# Pairing with strands on a beta/gamma crystallin domain: a round-by-round look at one minibinder interface

## The surface and the starting binder

The surface in question is mostly exposed strand: a stretch with alternating small, charged and greasy residues, a second strand ending in an aromatic, and loops carrying acidic, basic and tryptophan side chains. It belongs to a beta/gamma crystallin domain-containing protein from Streptomyces. The binder is a 94-residue minibinder that lays two neighbouring strands and their connecting loops against it. Every structure and every outcome here came from a computer model scoring the interface; nothing was measured at the bench.

Target sequence: MARRLTRPAEDRRAFVIDHVECRGGENFLKIWSHSDGRDSVDCYANRGRTDFGGWWVDRISTGNNDLIYYDENGDSVKIERWHDITFPNRPPKVTAIEIL

Starting binder sequence: LATETVRLRAGETREVRVGGRRLRLTAPPPGAARSIDVRVEQLSPSTYRMEVRFRTPDGVSSIEMETPSGNLDFEVSSRRASSITADFLAERVR

A model of the two together, with the target as the first chain:
Amino acid sequence: MARRLTRPAEDRRAFVIDHVECRGGENFLKIWSHSDGRDSVDCYANRGRTDFGGWWVDRISTGNNDLIYYDENGDSVKIERWHDITFPNRPPKVTAIEIL
Amino acid sequence: LATETVRLRAGETREVRVGGRRLRLTAPPPGAARSIDVRVEQLSPSTYRMEVRFRTPDGVSSIEMETPSGNLDFEVSSRRASSITADFLAERVR
């Protein structure tokens, strides 16, 4: 979506991303993460953004989605669709995710 | 502000210097990607942007990062359908 011109700012909080069941969906954004000895696998669809809770991300499969994630250091990473990314040494502590 | 662009061939390891930092980049062994282009740009004294582009017969796909903290240490393995595996080691020397 094109960026608007420099007018008085509008509330730009986008749609909340859809958190969906991972069953049968290779097109979904899929994120493997861990925290405090617990593992989680979460799947998402459709354009939107959500807080991710600061979990350490081990693997991302973007499926049919273009992803931006944000980590606790203020880093942002854009990963285009149809990538499967593994973080073998230093999992980022992801605070938010967004499907474009 | 510094900008460096590097093209990597399969299996190649290169070190580059950008804004007083050294990055070690390692391309995966031969696969579907014909070449891997890495561009690292210093946006401010502490903020860096890195773009990794995988060139394949089917086109280009990319991973981009922006790091205000100057942390460029990450490893990425890409397994796009069929035949592309790419691993990058970005190592912060300081």

In the starting model, binder strand 6 (residues 61 to 67) ran along target residues 75 to 80, largely through backbone hydrogen bonds. Ile63 of the binder packed on the target's Ile79 and Ile85, and Met65 on its Val77. Binder strand 7 (73 to 78) lay nearer the target's 83 to 90 region. Each round below tested a few changes together on the incumbent, the best design so far.

## Strand 6, strand 7 and the loop between them

Round 1 put histidine in place of Glu66, alanine in place of Val76 and leucine in place of Ala81. Glu66 paired with the target's Ser76 through backbone alone, Val76 packed on the target's Ile85, and Ala81 had no steady contact. The trio scored above the incumbent and was carried forward. His66 kept the backbone pairing, Ala76 made only light contact with Ile85 and Thr86, and Leu81 lightly contacted several target residues, Trp82 among them. These contacts don't explain the gain, and the three changes can't be separated.

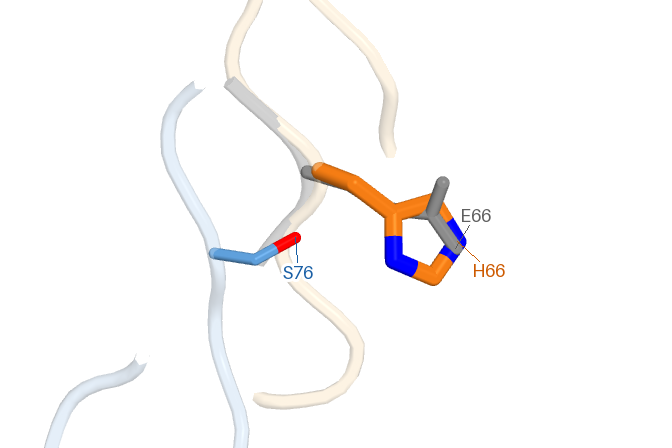
Close-up of histidine in place of Glu66 on the binder, with the old side chain in gray, the new one in orange and the target's Ser76 in blue. Only one of the repeated predictions is pictured each time, with dashes for its possible hydrogen bonds; a bond that most other predictions lack is treated as absent in the text.

Round 2 turned to the loop, with glycine in place of Pro68 and lysine in place of Glu91. Pro68 packed against the target's Gly74 and Asp75; Glu91 didn't touch the target. The pair scored far below the incumbent, which stayed. The model couldn't place this variant reliably, so its contacts can't be read. Glycine's flexibility in a contacting loop may have contributed, but Lys91 changed too.

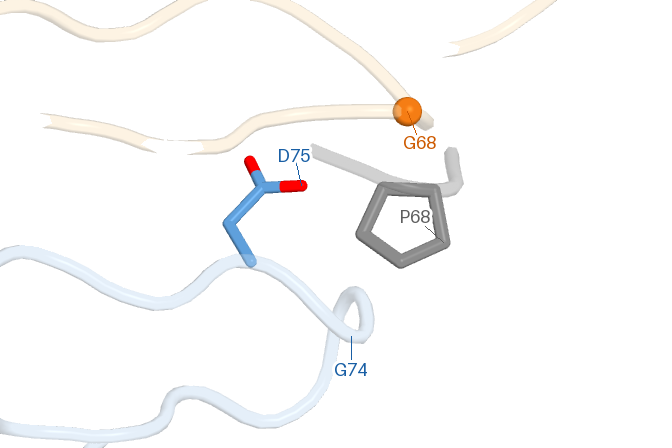
Close-up of glycine in place of Pro68, with the target's Gly74 and Asp75.

Round 3 tried asparagine in place of Pro68, tyrosine in place of Ser78 and alanine in place of Leu81. Pro68 still packed on Gly74 and Asp75, Ser78's side chain hydrogen-bonded to the backbone of the target's Asp84, and Leu81 made its light contacts. This combination scored above the incumbent and replaced it. Asn68's side chain now hydrogen-bonded to the backbone of the target's Asn73 and Gly74, while its own backbone bonded to Asp75. Tyr78 packed on Trp82 and His83, and Ala81 was again out of contact. The whole binder also shifted: Asp73 gained a hydrogen bond to the target's Asn89, and Glu75 traded its contacts with Pro88 and Asn89 for backbone pairing with Thr86. A polar loop residue and an aromatic beside Trp82 both plausibly suit this surface, though neither was tested alone.

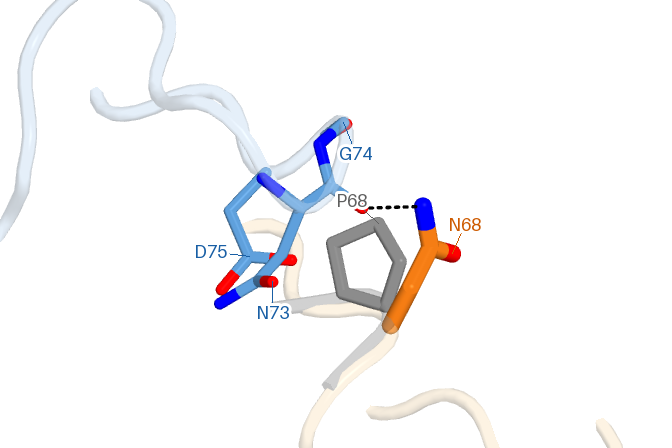
Close-up of asparagine in place of Pro68, with the old binder laid onto the new pose and the target's Asn73, Gly74 and Asp75 drawn.

## Position 62 and its neighbours, facing Glu80 and His83

Round 4 combined asparagine in place of Ser62, leucine in place of Ala76 and aspartate in place of Ser77. Ser62 hydrogen-bonded to the target's Glu80 through both backbone and side chain, Ala76 lightly contacted Asp84 and Ile85, and Ser77 paired with Asp84 backbone to backbone. The result scored far below the incumbent, so none of it was kept. Asn62 and Asp77 both lost their hydrogen bonds, and although Leu76 packed on Ile85, Phe54 lost its contact with His83. Putting Asp77 near the target's Asp84 may have added charge repulsion, but the losses were spread over several positions.

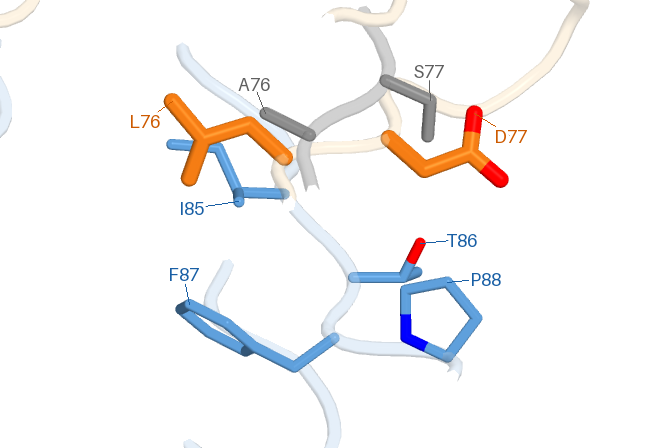
Close-up of aspartate in place of Ser77 and leucine in place of Ala76, with the old binder laid onto the new pose and the target's Ile85, Thr86, Phe87 and Pro88 drawn.

Round 5 returned to position 62 with glycine in place of Ser62, plus valine in place of Ala86. Ser62 had the Glu80 bonds just described; Ala86 had no steady contact. The pair scored above the incumbent and became the new one. Gly62 kept the backbone bonds to Glu80 and gave up only the side-chain one, while Val86 still touched nothing on the target. Perhaps the strand pairs more comfortably here without a side chain, though an indirect effect of Val86 can't be excluded.

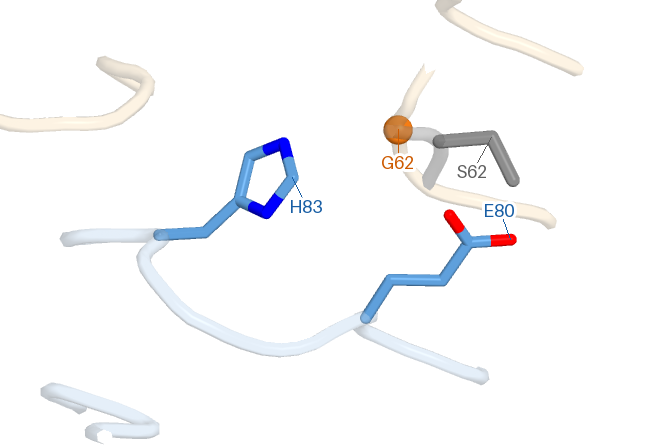
Close-up of glycine in place of Ser62, with the target's Glu80 and His83.

Round 6 placed leucine at Ile63, serine at Glu75 and leucine at Ser77. Ile63 packed on the target's Ile79, His83 and Ile85; Glu75 and Ser77 paired through backbone with Thr86 and Asp84. The score fell far below the incumbent's, and the changes were dropped. Leu63 held on to Ile79 alone, Ser75 lost its pairing, and Leu77 paired with Thr86 instead while packing on Pro88. Leucine's different shape may fit the Ile79 and Ile85 patch less well, but three changes share the blame.

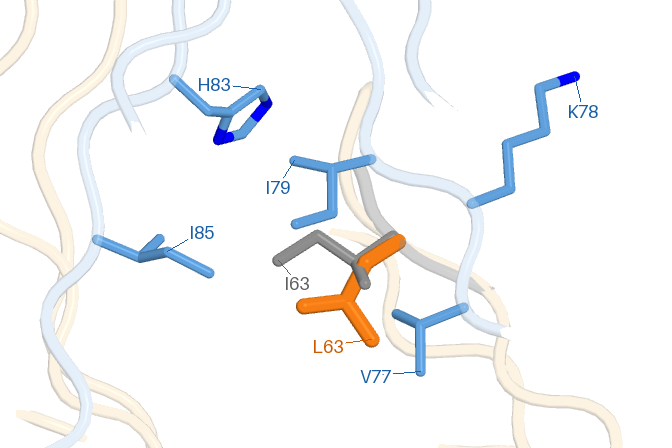
Close-up of leucine in place of Ile63, with the target's Val77, Lys78, Ile79, His83 and Ile85.

Round 7 brought tyrosine in place of Gly62 and glutamine in place of Asn71. Gly62 made backbone bonds to Glu80, and Asn71 packed on the target's Arg90. The variant scored far below the incumbent, which held its place. Tyr62 kept the backbone pairing and packed on Glu80, but Phe54 lost His83 and Ile63 lost Ile85; Gln71 made only light contact with Arg90. A bulky ring at 62 may have crowded its neighbours.

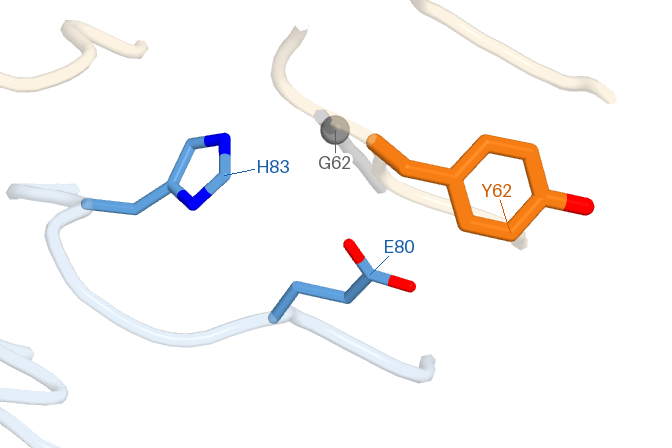
Close-up of tyrosine in place of Gly62, with the target's Glu80 and His83.

Round 8 reintroduced three earlier residues: serine in place of Gly62, glutamate in place of His66 and serine in place of Tyr78. At that point Gly62 bonded to Glu80, His66 paired with Ser76 by backbone, and Tyr78 packed on Trp82 and His83. It scored far below the incumbent and went no further. Ser62's backbone bonded to His83 instead of Glu80, Glu66 lost its pairing, and Ser78 only lightly contacted Trp82 and His83. Losing the aromatic ring at 78 is a likely contributor, not an isolated cause.

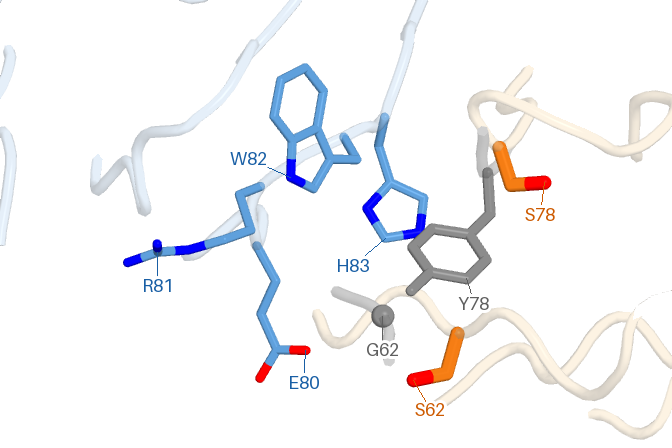
Close-up of serine in place of Gly62 and serine in place of Tyr78, with the target's Glu80, Arg81, Trp82 and His83.

## Along Lys78 and into the Asp75 loop

Round 9 tested arginine in place of Glu64, glutamine in place of Asn68 and valine in place of Phe74. Glu64 paired with the target's Lys78 through backbone, Asn68 bonded to Asn73 and Asp75, and Phe74 packed on Ile85 and Phe87. Predicted binding scored far below the incumbent, and the design was set aside. Arg64 kept its pairing but put positive charge near Lys78, Gln68 lost the side-chain bond to Asn73, and Val74 still packed on both partners. The smaller, non-aromatic valine may have covered less of that greasy patch; the combination leaves this open.

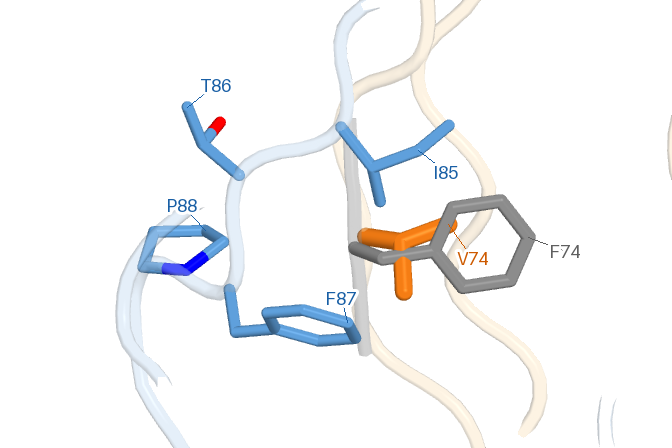
Close-up of valine in place of Phe74, with the target's Ile85, Thr86, Phe87 and Pro88.

Round 10 joined leucine in place of Glu64, glutamate in place of Thr67 and arginine in place of Ala76. Glu64 paired with Lys78, Thr67 hydrogen-bonded to Asp75, and Ala76 lightly contacted Asp84 and Ile85. This scored far below the incumbent, and nothing was retained. The model gave no dependable placement, so no new contacts can be described. Glu67 would carry the same charge as Asp75, a possible reason among three.

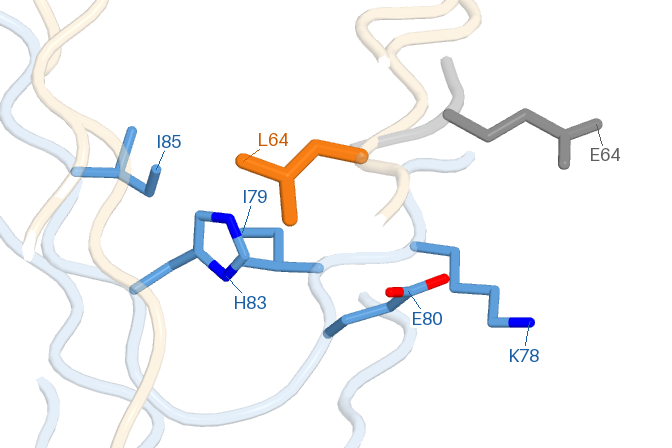
Close-up of leucine in place of Glu64, with the variant laid onto the earlier design's pose and the target's Lys78, Ile79, Glu80, His83 and Ile85 drawn.

Round 11 paired alanine in place of Ser61 with arginine in place of Glu64. Ser61 hydrogen-bonded to Glu80, and Glu64 had its backbone pairing with Lys78. The score came out level with the incumbent, which was kept. Ala61 made light contact with Glu80 and His83, and Arg64 preserved the pairing. Because position 64 works mainly through its backbone, its side chain may matter less there.

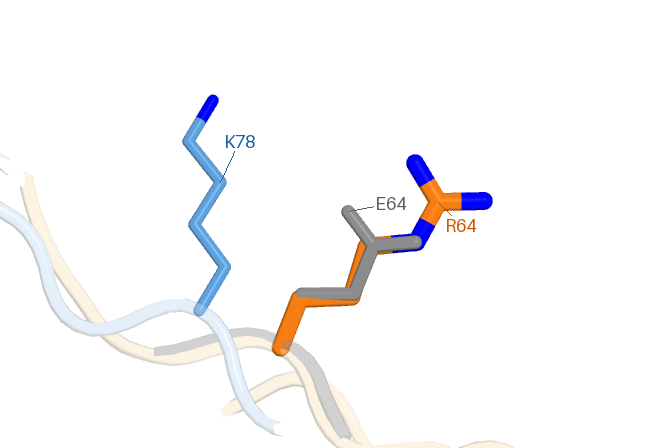
Close-up of arginine in place of Glu64, with the target's Lys78.

Round 12 set glycine in place of Asn68 and aspartate in place of Asn71. Asn68 bonded to Asn73 through its side chain and to Asp75 through its backbone; Asn71 packed on Arg90. The pair scored far below the incumbent and was rejected. Gly68 kept only the backbone bond to Asp75, while Asp71 formed a salt bridge with Arg90. That new charge pairing evidently didn't compensate, and the missing side chain at 68 is a plausible reason.

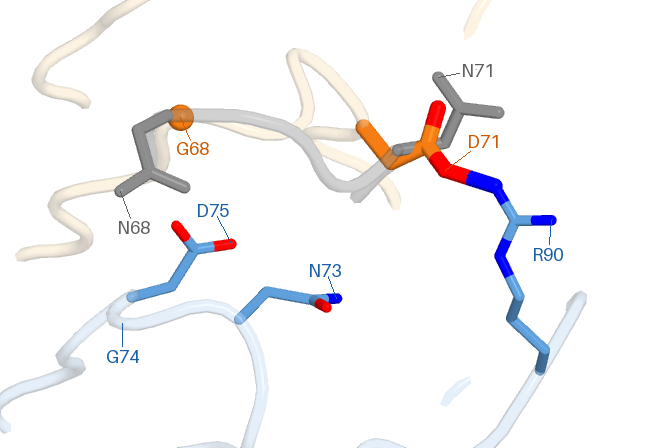
Close-up of glycine in place of Asn68 and aspartate in place of Asn71, with the target's Asn73, Gly74, Asp75 and Arg90.

## Phe54, position 76 and the outer contacts

Round 13 used methionine in place of Phe54, isoleucine in place of Gly62 and arginine in place of Ala76. Phe54 packed on His83, Gly62 bonded to Glu80, and Ala76 had its light contacts with Asp84 and Ile85. The outcome scored far below the incumbent, leaving it in place. The pose moved: Arg76 hydrogen-bonded to the target's Tyr69 and packed on Phe87, but Met54 lost steady contact, Ile62 lost the Glu80 bonds, and Asp73 lost Asn89. Large side chains at 62 and 76 may have forced that shift.

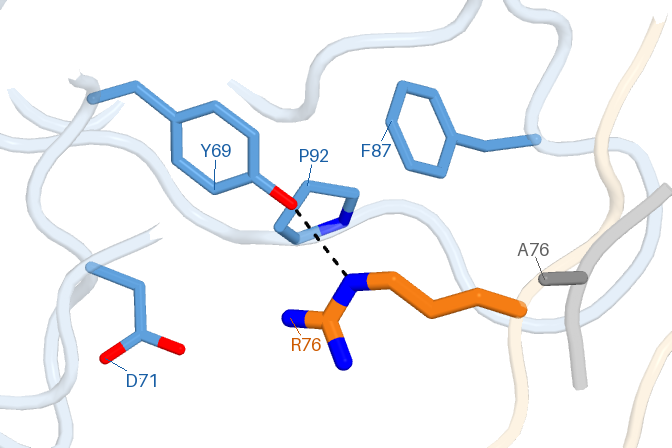
Close-up of arginine in place of Ala76, with the old binder laid onto the new pose and the target's Tyr69, Asp71, Phe87 and Pro92 drawn.

Round 14 swapped in leucine for Phe54 and alanine for Asp73. Phe54 packed on His83, and Asp73 hydrogen-bonded to and packed on Asn89. It scored below the incumbent, so both changes were discarded. Leu54 lost steady contact, Ala73 made only light contact with Phe87, Pro88 and Arg90, and a new bond from Asn71 to Arg90 didn't make up for it. Alanine can't offer aspartate's polar side chain to Asn89, which probably hurt, but Leu54 may have cost as much.

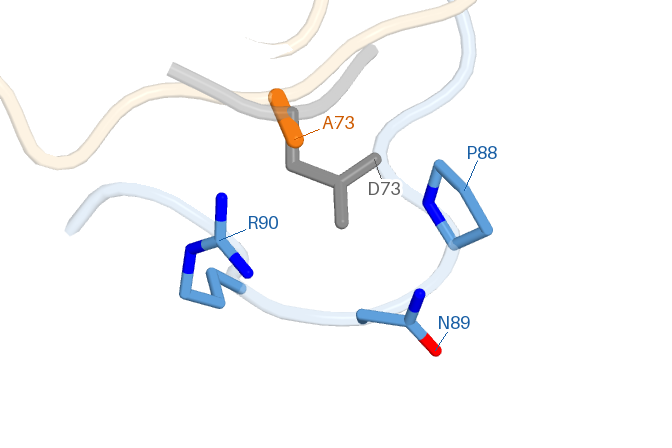
Close-up of alanine in place of Asp73, with the target's Pro88, Asn89 and Arg90.

Round 15 made strand 6 more basic, with arginine in place of Ser61, arginine in place of Glu64 and glutamine in place of His66. Ser61 bonded to Glu80, while Glu64 and His66 paired through backbone with Lys78 and Ser76. The trio scored far below the incumbent, which remained. Arg61 packed on Glu80 and both backbone pairings survived, but Arg64 sat close to Lys78. Like charges there may have hurt; since Arg64 was tolerated beside Ala61, Arg61 or Gln66 probably mattered too.

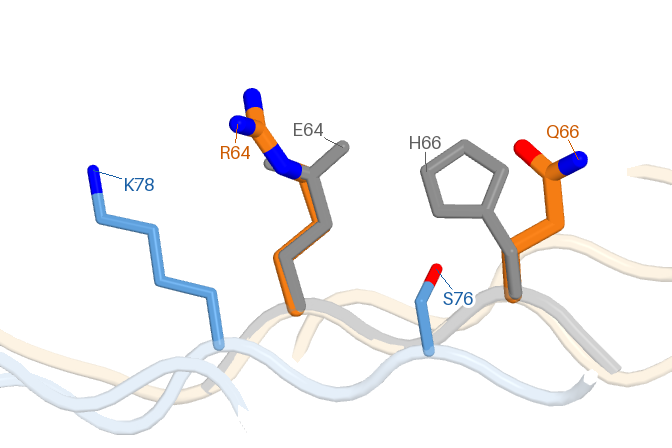
Close-up of arginine in place of Glu64 and glutamine in place of His66, with the target's Ser76 and Lys78.

Round 16 matched alanine in place of Ser61 with leucine in place of Asn71. Ser61 bonded to Glu80, and Asn71 packed on Arg90. The two scored level with the incumbent, which was retained. Ala61 and Leu71 made only light contacts with the same neighbourhoods. Neither polar side chain appears essential to the predicted interface.

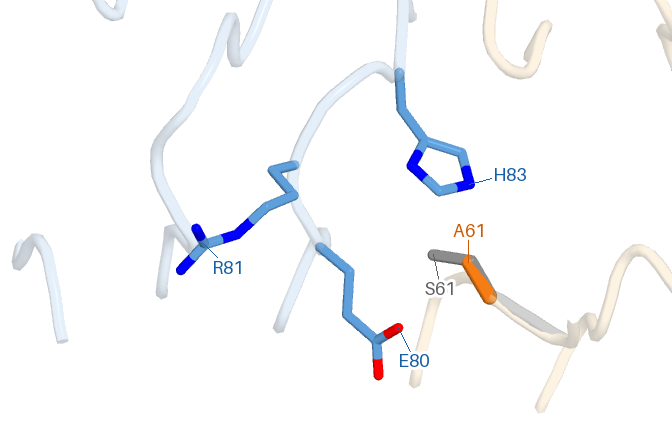
Close-up of alanine in place of Ser61, with the target's Glu80, Arg81 and His83.

The overall best was therefore the design from round 5, which scored far above the starting binder. It carries Gly62, His66, Asn68, Ala76, Tyr78 and Val86, with position 81 back to alanine.

Final binder sequence: LATETVRLRAGETREVRVGGRRLRLTAPPPGAARSIDVRVEQLSPSTYRMEVRFRTPDGVSGIEMHTNSGNLDFEASYRRASSITVDFLAERVR

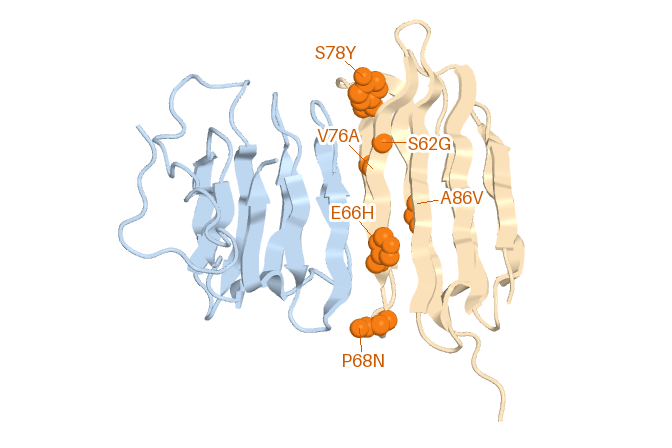
The whole final complex, with the target in pale blue, the binder in pale orange and the side chains that differ from the start shown as orange spheres.

## What this target wants from a binder

The predictions favor a strand that pairs cleanly with target residues 76 to 80. At position 62, facing Glu80, glycine did best; serine, asparagine, tyrosine and isoleucine all appeared in lower-scoring designs, always with other changes. Keep isoleucine at 63 for the Ile79 and Ile85 patch. His66 belongs to the best design, but its contacts don't show why.

In the loop, position 68 wants a short polar side chain: asparagine fared better than proline, glycine or glutamine, though never tested alone. Threonine at 67 suits Asp75, and an acidic residue there looks risky. On strand 7, favor aromatics at 74 and 78, a small residue at 76, and serine at 77. Aspartate at 73 suits Asn89, and phenylalanine at 54 suits His83, although those two were weakened together in one round.

Positions 61 and 71 look more forgiving: alanine at 61 was tolerated twice, and leucine at 71 once. Arginine at 64 was tolerated once but also appeared in two poor combinations, so extra positive charge near Lys78 deserves caution. Above all, avoid bulk at 62 and 76, and don't count on one new contact, even a salt bridge to Arg90, to repay lost pairing or packing elsewhere.